# Nanobody variants against a glutathione-dependent formaldehyde-activating enzyme family protein

Target sequence: MSDTHFEGGCLCGAVRYRATSAPLRGVICHCGLCRRHSGAPALAFVHFPADAFAWLASPPSWYRSSEYAERGFCGVCGSTIGMRESVLADRVQVCIGSLDEPERVGIDDHVWTGSQLPWFEVADALPRFSRSSTAVPSKA

Starting nanobody (VHH): QLQLVESGGGLVQAGGSLRLSCTASGSAVYAGWFRQGPGKEREFVAYIILLLGNTYYADSVKGRFTISRDNAKNTLYLQMNSLKSEDTAVYYCAAKESYRTSKLVWGKGTRVTVSS

Folding the sequences together gives this model.
């Protein structure tokens, strides 16, 4: 099995996807919007390059949660699937919990820890950003 | 196994600058700097996703510190400018060997002391 082949989808099977690249970033978001959308104390995402990602069946339904972000879910079963941001159009963000084999990806950092629930602790030494993380592109 | 060796720590006056180096013995997908000040927990400073080159900084160091990498030397740098007494700490280099893990491999640390 290739280290660059990943598949996932919703609970009922109506939404399916495939990625054919290594993950770009794993992140746990502690913001209130992620909590409300998922019903979970935090939401973990993995990023894949958009040119290495495909919806194999129905794409998710999208809810515009802000001027810059849409949240993806299965319109049939309600599964939380992902997010897309206008400033990150070069990638697709899917919930790690929607992967067929979520143990094959790891986390790089945490964002919005200023909104983190005080009883929800994650035992790792990874970077924490109190709000969003803002990547500084490499000079090239 | 990936091994990390830091260097460049020392004594510097407030307002001064210092550059830390971290040389890796192998490949990594993520590399960064953490620090532990006296009586404090270890805290994040800066990191870089090596494949994309994207960099991230803790709010307390934004605009003062710059993380960079020399791929030919397999070396990670932290340029620290406008140093404050609050920056006094042991600075640790850390890296991930694989996208599949959340675990960091750590260096032994290098001490930075900022005097007033």
């Amino acid at each position: 099995m290739s280290d660059t082949h990943f598949e996932g989808g919703c609970l009922c099977g109506a939404v399916r996807y495939r990625a054919t690249s290594a993950p770009l970033r794993g992140v746990i978001c502690h913001c209130g919007l992620c909590r409300r959308h998922s019903g979970a104390p935090a939401l973990a995402f993995v990023h894949f390059p958009a040119d290495a990602f495909a919806w194999l069946a129905s794409p998710p339904s999208w809810y515009r949660s802000s001027e810059y972000a849409e949240r993806g879910f299965c319109g049939v079963c309600g599964s939380t699937i992902g997010m897309r941001e206008s400033v990150l159009a070069d990638r697709v963000q899917v919930c790690i919990g929607s992967l067929d084999e979520p143990e094959r990806v790891g986390i790089d950092d945490h964002v919005w820890t200023g909104s983190q629930l005080p009883w929800f602790e994650v035992a790792d030494a990874l970077p924490r950003f109190s709000r969003s993380s803002t990547a500084v592109p490499s000079k090239a | 196994q990936l091994q990390l060796v830091e260097s460049g720590g020392g004594l510097v006056q407030a307002g001064g600058s210092l550059r830390l180096s971290c040389t890796a013995s192998g490949s990594a997908v993520y590399a960064g700097w953490f620090r532990q000040g006296p009586g404090k927990e270890r805290e994040f400073v800066a990191y870089i996703i090596l494949l994309l080159g994207n960099t991230y900084y803790a709010d307390s160091v934004k605009g003062r510190f710059t993380i960079s990498r020399d791929n030919a030397k397999n070396t990670l740098y932290l340029q620290m400018n406008s140093l404050k007494s609050e920056d006094t700490a042991v600075y640790y280099c850390a890296a991930k060997e694989s996208y599949r893990t959340s675990k960091l491999v750590w260096g032994k640390g290098t001490r930075v002391t900022v005097s007033s």

The target is a glutathione-dependent formaldehyde-activating enzyme family protein from Pseudomonadota. The site is largely loop, with some strand and helix, and centers on three target segments: Ser21 to Arg25, Glu103 to Asp109, and Ala125 to Phe129. Numbering is sequential along each chain and follows no antibody scheme.

All structures and effects on binding are computed, and none has been tested experimentally. Each round mutates the running best, initially the starting nanobody, and is compared with it.

## Round 1: Y56F

Binder Tyr56 rests against target Phe129, Ser133, Thr134 and Ala135. In this model, Y56F appears to leave the nanobody better at binding. Phe56 keeps those contacts and adds target Arg25, suggesting that the ring does the packing and the hydroxyl is dispensable here. Y56F is carried forward.

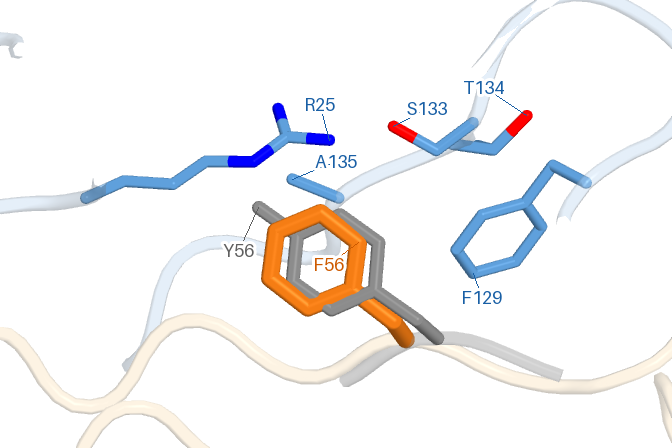
Y56F is shown with the old side chain in gray, the new one in orange, and target Arg25, Phe129 and Ser133 to Ala135 in blue. Throughout, dashed lines are the polar contacts of just the one model drawn; some don't hold up in repeat predictions, and the text doesn't count them.

## Round 2: L52F

Binder Leu52 touches target Leu24, and its backbone hydrogen-bonds to target Ser138. L52F tends to leave predicted binding alone. Phe52 still meets Leu24 but lacks the backbone bond, so the larger hydrophobic group seems to offer no net gain. Leu52 stays.

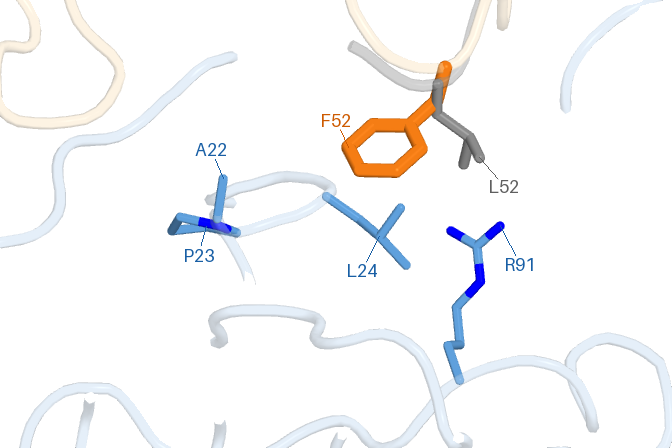
L52F is shown with target Ala22, Pro23, Leu24 and Arg91.

## Round 3: K96N

Binder Lys96 forms a salt bridge with target Asp108 and a hydrogen bond to the backbone of target Ile107. Variant K96N behaves in the model as a severely compromised binder and is set aside. It cannot be placed reliably on the target, probably because asparagine has neither the reach nor the charge of lysine.

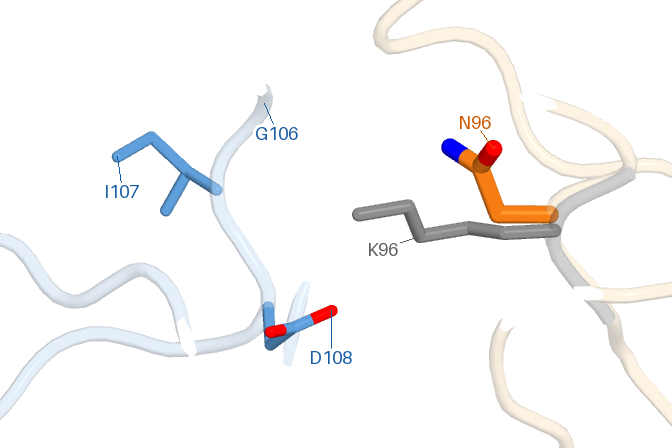
K96N is laid onto the earlier design's pose beside target Gly106, Ile107 and Asp108.

## Round 4: Y47V

Binder Tyr47 hydrogen-bonds to target Asp109 and lies against Asp109, Pro127 and Phe129. In this model, Y47V appears to leave the nanobody far worse at binding, with no dependable bound orientation. Valine has no hydroxyl and is probably too small to cover the same surface. Tyr47 stays.

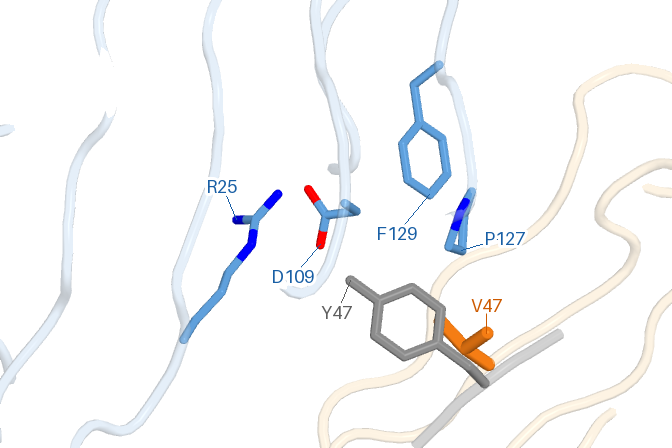
Y47V is shown with target Arg25, Asp109, Pro127 and Phe129.

## Round 5: Y99H+R100N

Binder Tyr99 contacts target Phe6, Ala22 and Pro23, hydrogen-bonds to the Asp3 backbone, and pairs backbone to backbone with Gly106. Binder Arg100 forms a salt bridge with target Asp3 but also touches the like-charged Arg104. Y99H+R100N tends to leave predicted binding unchanged and is not adopted.

His99 keeps the bond to target Gly106, still touches Pro23 and now bonds to its backbone, while Asn100 only touches Arg104. The preserved backbone pairing may explain the tolerance, and relief of repulsion may offset the lost salt bridge.

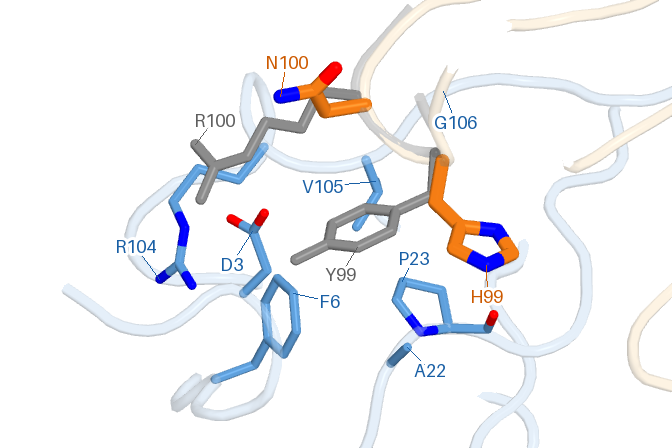
Y99H+R100N is shown with target Asp3, Phe6, Ala22, Pro23, Arg104 and Gly106.

## Round 6: G53L+T55I

Binder Gly53 grazes target Val136 and Ser138, while binder Thr55 hydrogen-bonds to the Val136 backbone through both its backbone and its side chain. Variant G53L+T55I is modeled as equivalent to the running best, which stands. The Leu53 backbone bonds to Ser138, and Ile55 keeps the backbone pairing while resting against Val136 and Ser138. These gains may balance the lost hydroxyl bond.

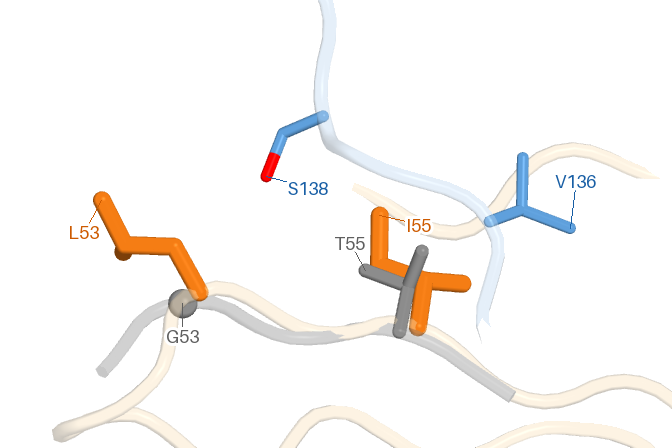
G53L+T55I is shown with target Val136 and Ser138.

## Round 7: L52F+F56Y

Binder Leu52 contacts target Leu24 and Ser138, and binder Phe56 contacts target Arg25, Phe129 and Ser133 to Ala135. In this model, L52F+F56Y appears to leave binding no better or worse and is not kept. Phe52 adds target Pro49 and Tyr56 keeps the same neighbors, but binder Ile49 loses Arg25 and binder Thr55 loses its side-chain bond to target Val136. The changes plausibly cancel.

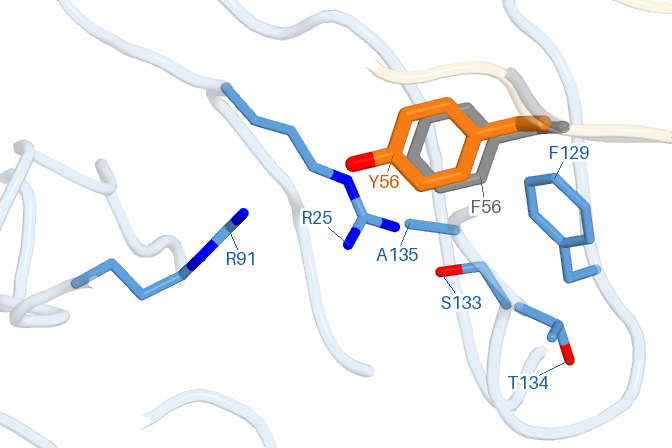
F56Y is shown with target Arg25, Arg91, Phe129 and Ser133 to Ala135.

## Round 8: F56W

Binder Phe56 spans target Arg25, Phe129 and Ser133 to Ala135. F56W tends to worsen predicted binding. Trp56 loses the contacts with target Thr134 and Ala135, suggesting that the bulky indole fits this surface less well than a single ring. Phe56 stays.

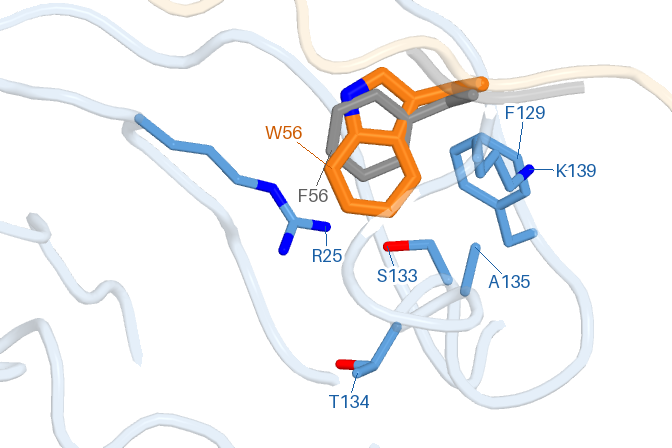
F56W is shown with target Arg25, Phe129, Ser133 to Ala135 and Lys139.

## Round 9: I49F+F56Q

Binder Ile49 and Phe56 both touch target Arg25, and Phe56 also covers target Phe129 and Ser133 to Ala135. Variant I49F+F56Q behaves in the model as a much weaker binder, has no clear placement and is dropped. Crowding at position 49, loss of the ring at 56, or both could be responsible.

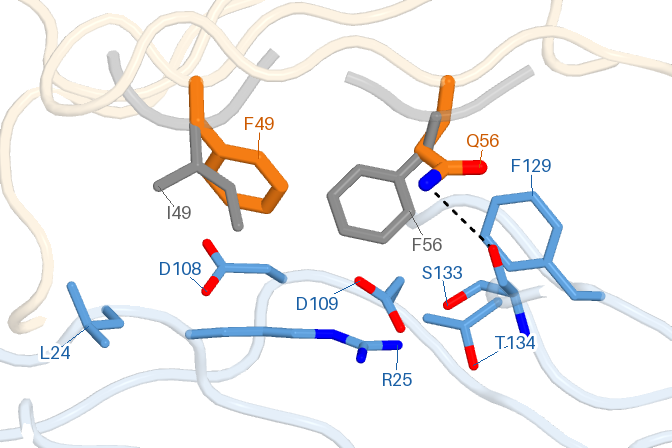
I49F+F56Q is shown with target Leu24, Arg25, Asp108, Asp109 and Phe129.

## Round 10: Y47Q+K96R

Binder Tyr47 engages target Asp109, Pro127 and Phe129, and binder Lys96 engages target Ile107 and Asp108. In this model, Y47Q+K96R appears to leave the nanobody far worse at binding and is discarded. No reliable complex emerges. Glutamine can still hydrogen-bond and arginine is still positive, so shape probably matters at one or both positions.

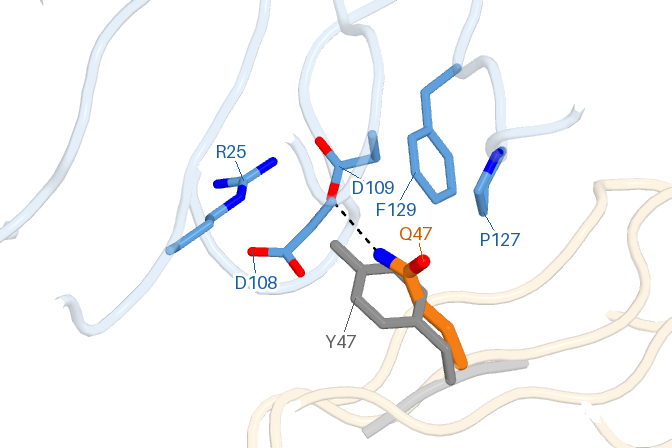
Y47Q is shown with target Arg25, Asp108, Asp109, Pro127 and Phe129.

## Round 11: I49D

Binder Ile49 lies against target Arg25. I49D tends to worsen predicted binding, and the bound arrangement becomes uncertain. Although aspartate could in principle pair with arginine, stripping water from its charge may cost more than that pairing returns. Ile49 stays.

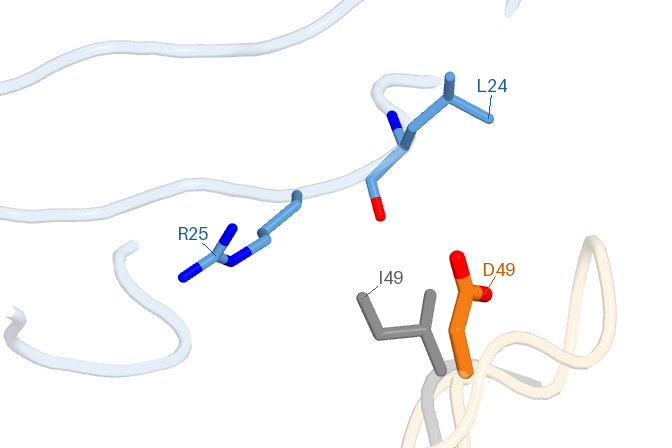
I49D is shown with target Leu24 and Arg25.

## Round 12: L52Y

Binder Leu52 meets target Leu24 with its side chain and Ser138 with its backbone. Variant L52Y behaves in the model as an improved binder and joins Y56F in the running best.

Tyr52 rests against target Leu24 and Pro49 and hydrogen-bonds to the Ala22 backbone. The Ser138 bond disappears, as do the contacts of binder Ile49 with target Arg25 and binder Phe56 with target Thr134. Since phenylalanine at position 52 brings no gain, the hydroxyl is the likely advantage.

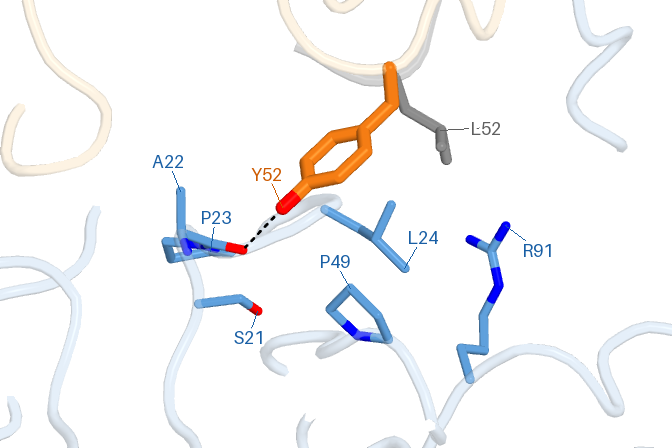
L52Y is shown with target Ser21 to Leu24, Pro49 and Arg91.

## Round 13: L104N

Binder Leu104 sits against target Ala125 and Leu126. In this model, L104N appears to leave the nanobody much worse at binding, without a trustworthy position on the target. Asparagine is roughly similar in shape but polar, which suggests that this patch needs a hydrophobic partner. Leu104 stays.

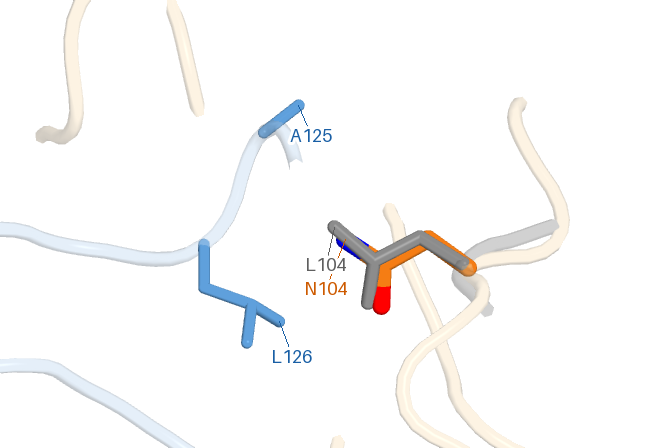
L104N is shown with target Ala125 and Leu126.

## Round 14: G53L+S102F

Binder Gly53 has no consistent target contact, while binder Ser102 hydrogen-bonds to the backbone of target Ile107. G53L+S102F tends to worsen predicted binding sharply, yields no well-defined complex and is dropped. Phenylalanine cannot make the serine's bond and may crowd the interface. Leu53 is tolerated in round 6, which points toward S102F, but the backgrounds differ and neither mutation is tested alone.

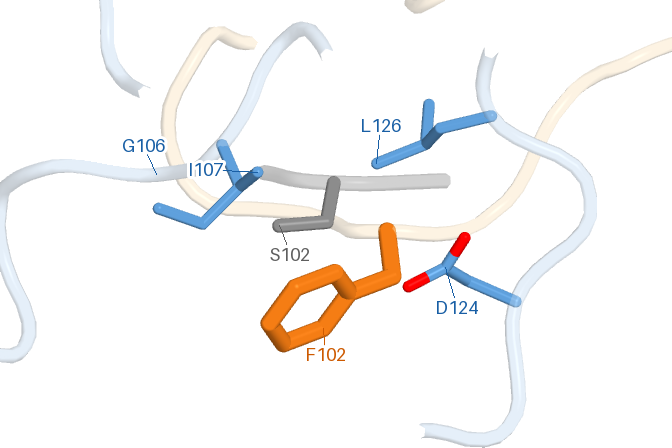
S102F is shown with target Gly106, Ile107, Asp124 and Leu126.

## Round 15: Y30R+F56Y

Binder Tyr30 touches target Asp108 and Pro127 and hydrogen-bonds to the Asp108 backbone. Binder Phe56 touches target Arg25, Phe129, Ser133 and Ala135. Variant Y30R+F56Y behaves in the model as a greatly improved binder, and both mutations are carried forward.

Arg30 forms a salt bridge with target Asp108 and bonds to the backbones of Pro23 and Leu24. Tyr56 loses target Ala135, while binder Phe34 gains target Leu126. Bridging two target segments through arginine is a plausible explanation, although its effect is not separated from the return to Tyr56.

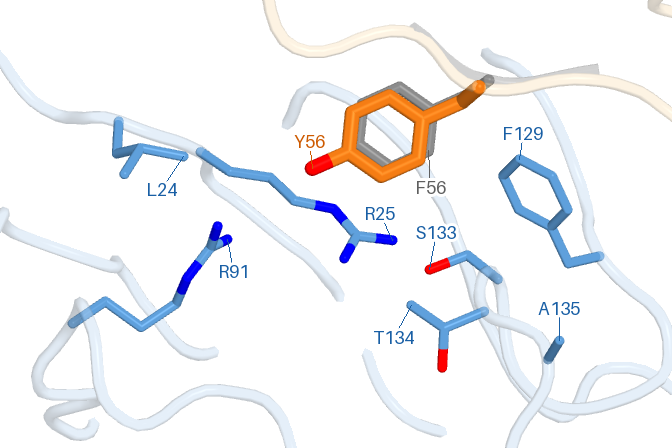
F56Y is shown with target Leu24, Arg25, Arg91, Phe129 and Ser133.

## Round 16: R30M+I49N

Binder Arg30 links target Asp108 with the Pro23 and Leu24 backbones, and binder Ile49 now touches Leu24. In this model, R30M+I49N appears to leave the nanobody better at binding, and the variant becomes the running best.

Met30 gives up the arginine's contacts and lies against target Pro127, Asn49 hydrogen-bonds to the Leu24 backbone, and binder Tyr56 loses target Ser133. The pair may satisfy the Leu24 backbone without the cost of burying a charge, but neither mutation can be credited alone.

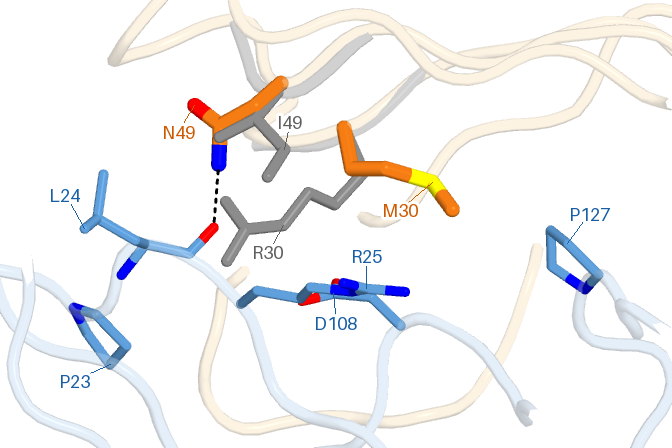
R30M+I49N is shown with target Pro23, Leu24, Arg25, Asp108 and Pro127.

## Round 17: R100S

Binder Arg100 pairs with target Asp3 while lying against the positively charged target Arg104. R100S tends to leave predicted binding alone and is not adopted. Ser100 retains only the Arg104 contact. As in round 5, an attraction and a repulsion seem to be removed together.

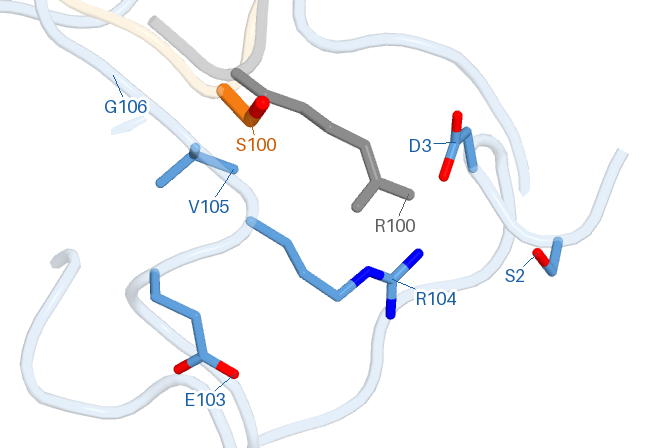
R100S is shown with target Ser2, Asp3 and Glu103 to Gly106.

## Round 18: K96L+R100D

Binder Lys96 bonds to target Ile107 and Asp108, and binder Arg100 contacts target Asp3 and Arg104. Variant K96L+R100D behaves in the model as a severely compromised binder, lacks a reliable placement and is not kept. Loss of the lysine's bonds would agree with round 3, although binder Asp100 might also repel target Asp3.

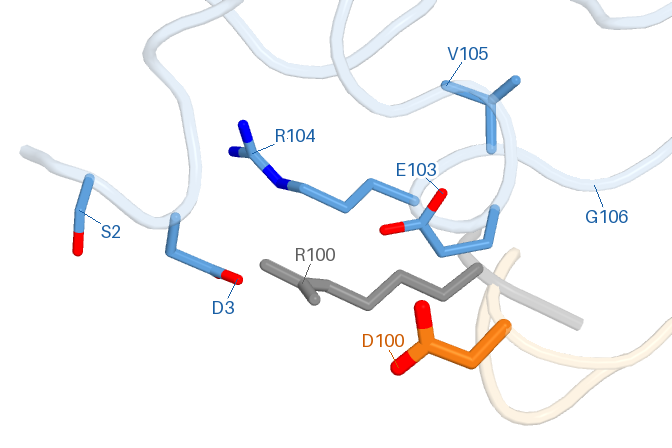
R100D is laid onto the earlier design's pose beside target Ser2, Asp3 and Glu103 to Gly106.

## Final design: Y30M+I49N+L52Y

The best design overall comes from round 16: QLQLVESGGGLVQAGGSLRLSCTASGSAVMAGWFRQGPGKEREFVAYINLLYGNTYYADSVKGRFTISRDNAKNTLYLQMNSLKSEDTAVYYCAAKESYRTSKLVWGKGTRVTVSS

It is predicted to bind far better than the starting nanobody, and its interface is modeled with confidence. Binder position 56 ends as tyrosine, as it begins.

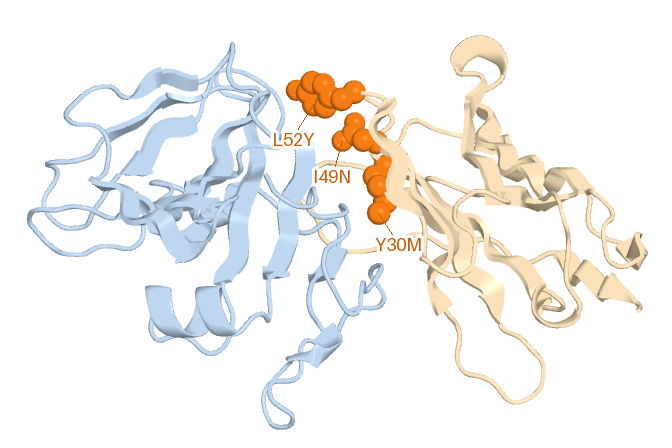
The whole final complex is shown with the target in pale blue, the binder in pale orange, and the Y30M+I49N+L52Y side chains as orange spheres.

## What the predictions favor

The predictions favor a binder that meets the target's adjacent aspartates with well-matched side chains: lysine at 96 for Asp108 and tyrosine at 47 for Asp109. They also favor hydrophobic cover of target Leu126, Pro127 and Phe129, supplied by binder Leu104, Met30, Phe34, Phe44 and a single aromatic ring at 56.

The target's backbone offers further anchors. Tyrosine at binder position 52 combines packing with a bond to target Ala22, and neutral Asn49, favored together with Met30, bonds to target Leu24. Binder Ser102 bonds to target Ile107, and the backbone at binder position 99 pairs with target Gly106. A salt bridge is not automatically valuable, since those from binder positions 30 and 100 can be given up without a predicted penalty.

The predictions disfavor asparagine at binder position 96 or 104, valine at 47, aspartate at 49 and tryptophan at 56. Phenylalanine at 49 or 102, glutamine at 47 or 56, arginine or leucine at 96, and aspartate at 100 also warrant caution, although the evidence against them comes only from paired mutations.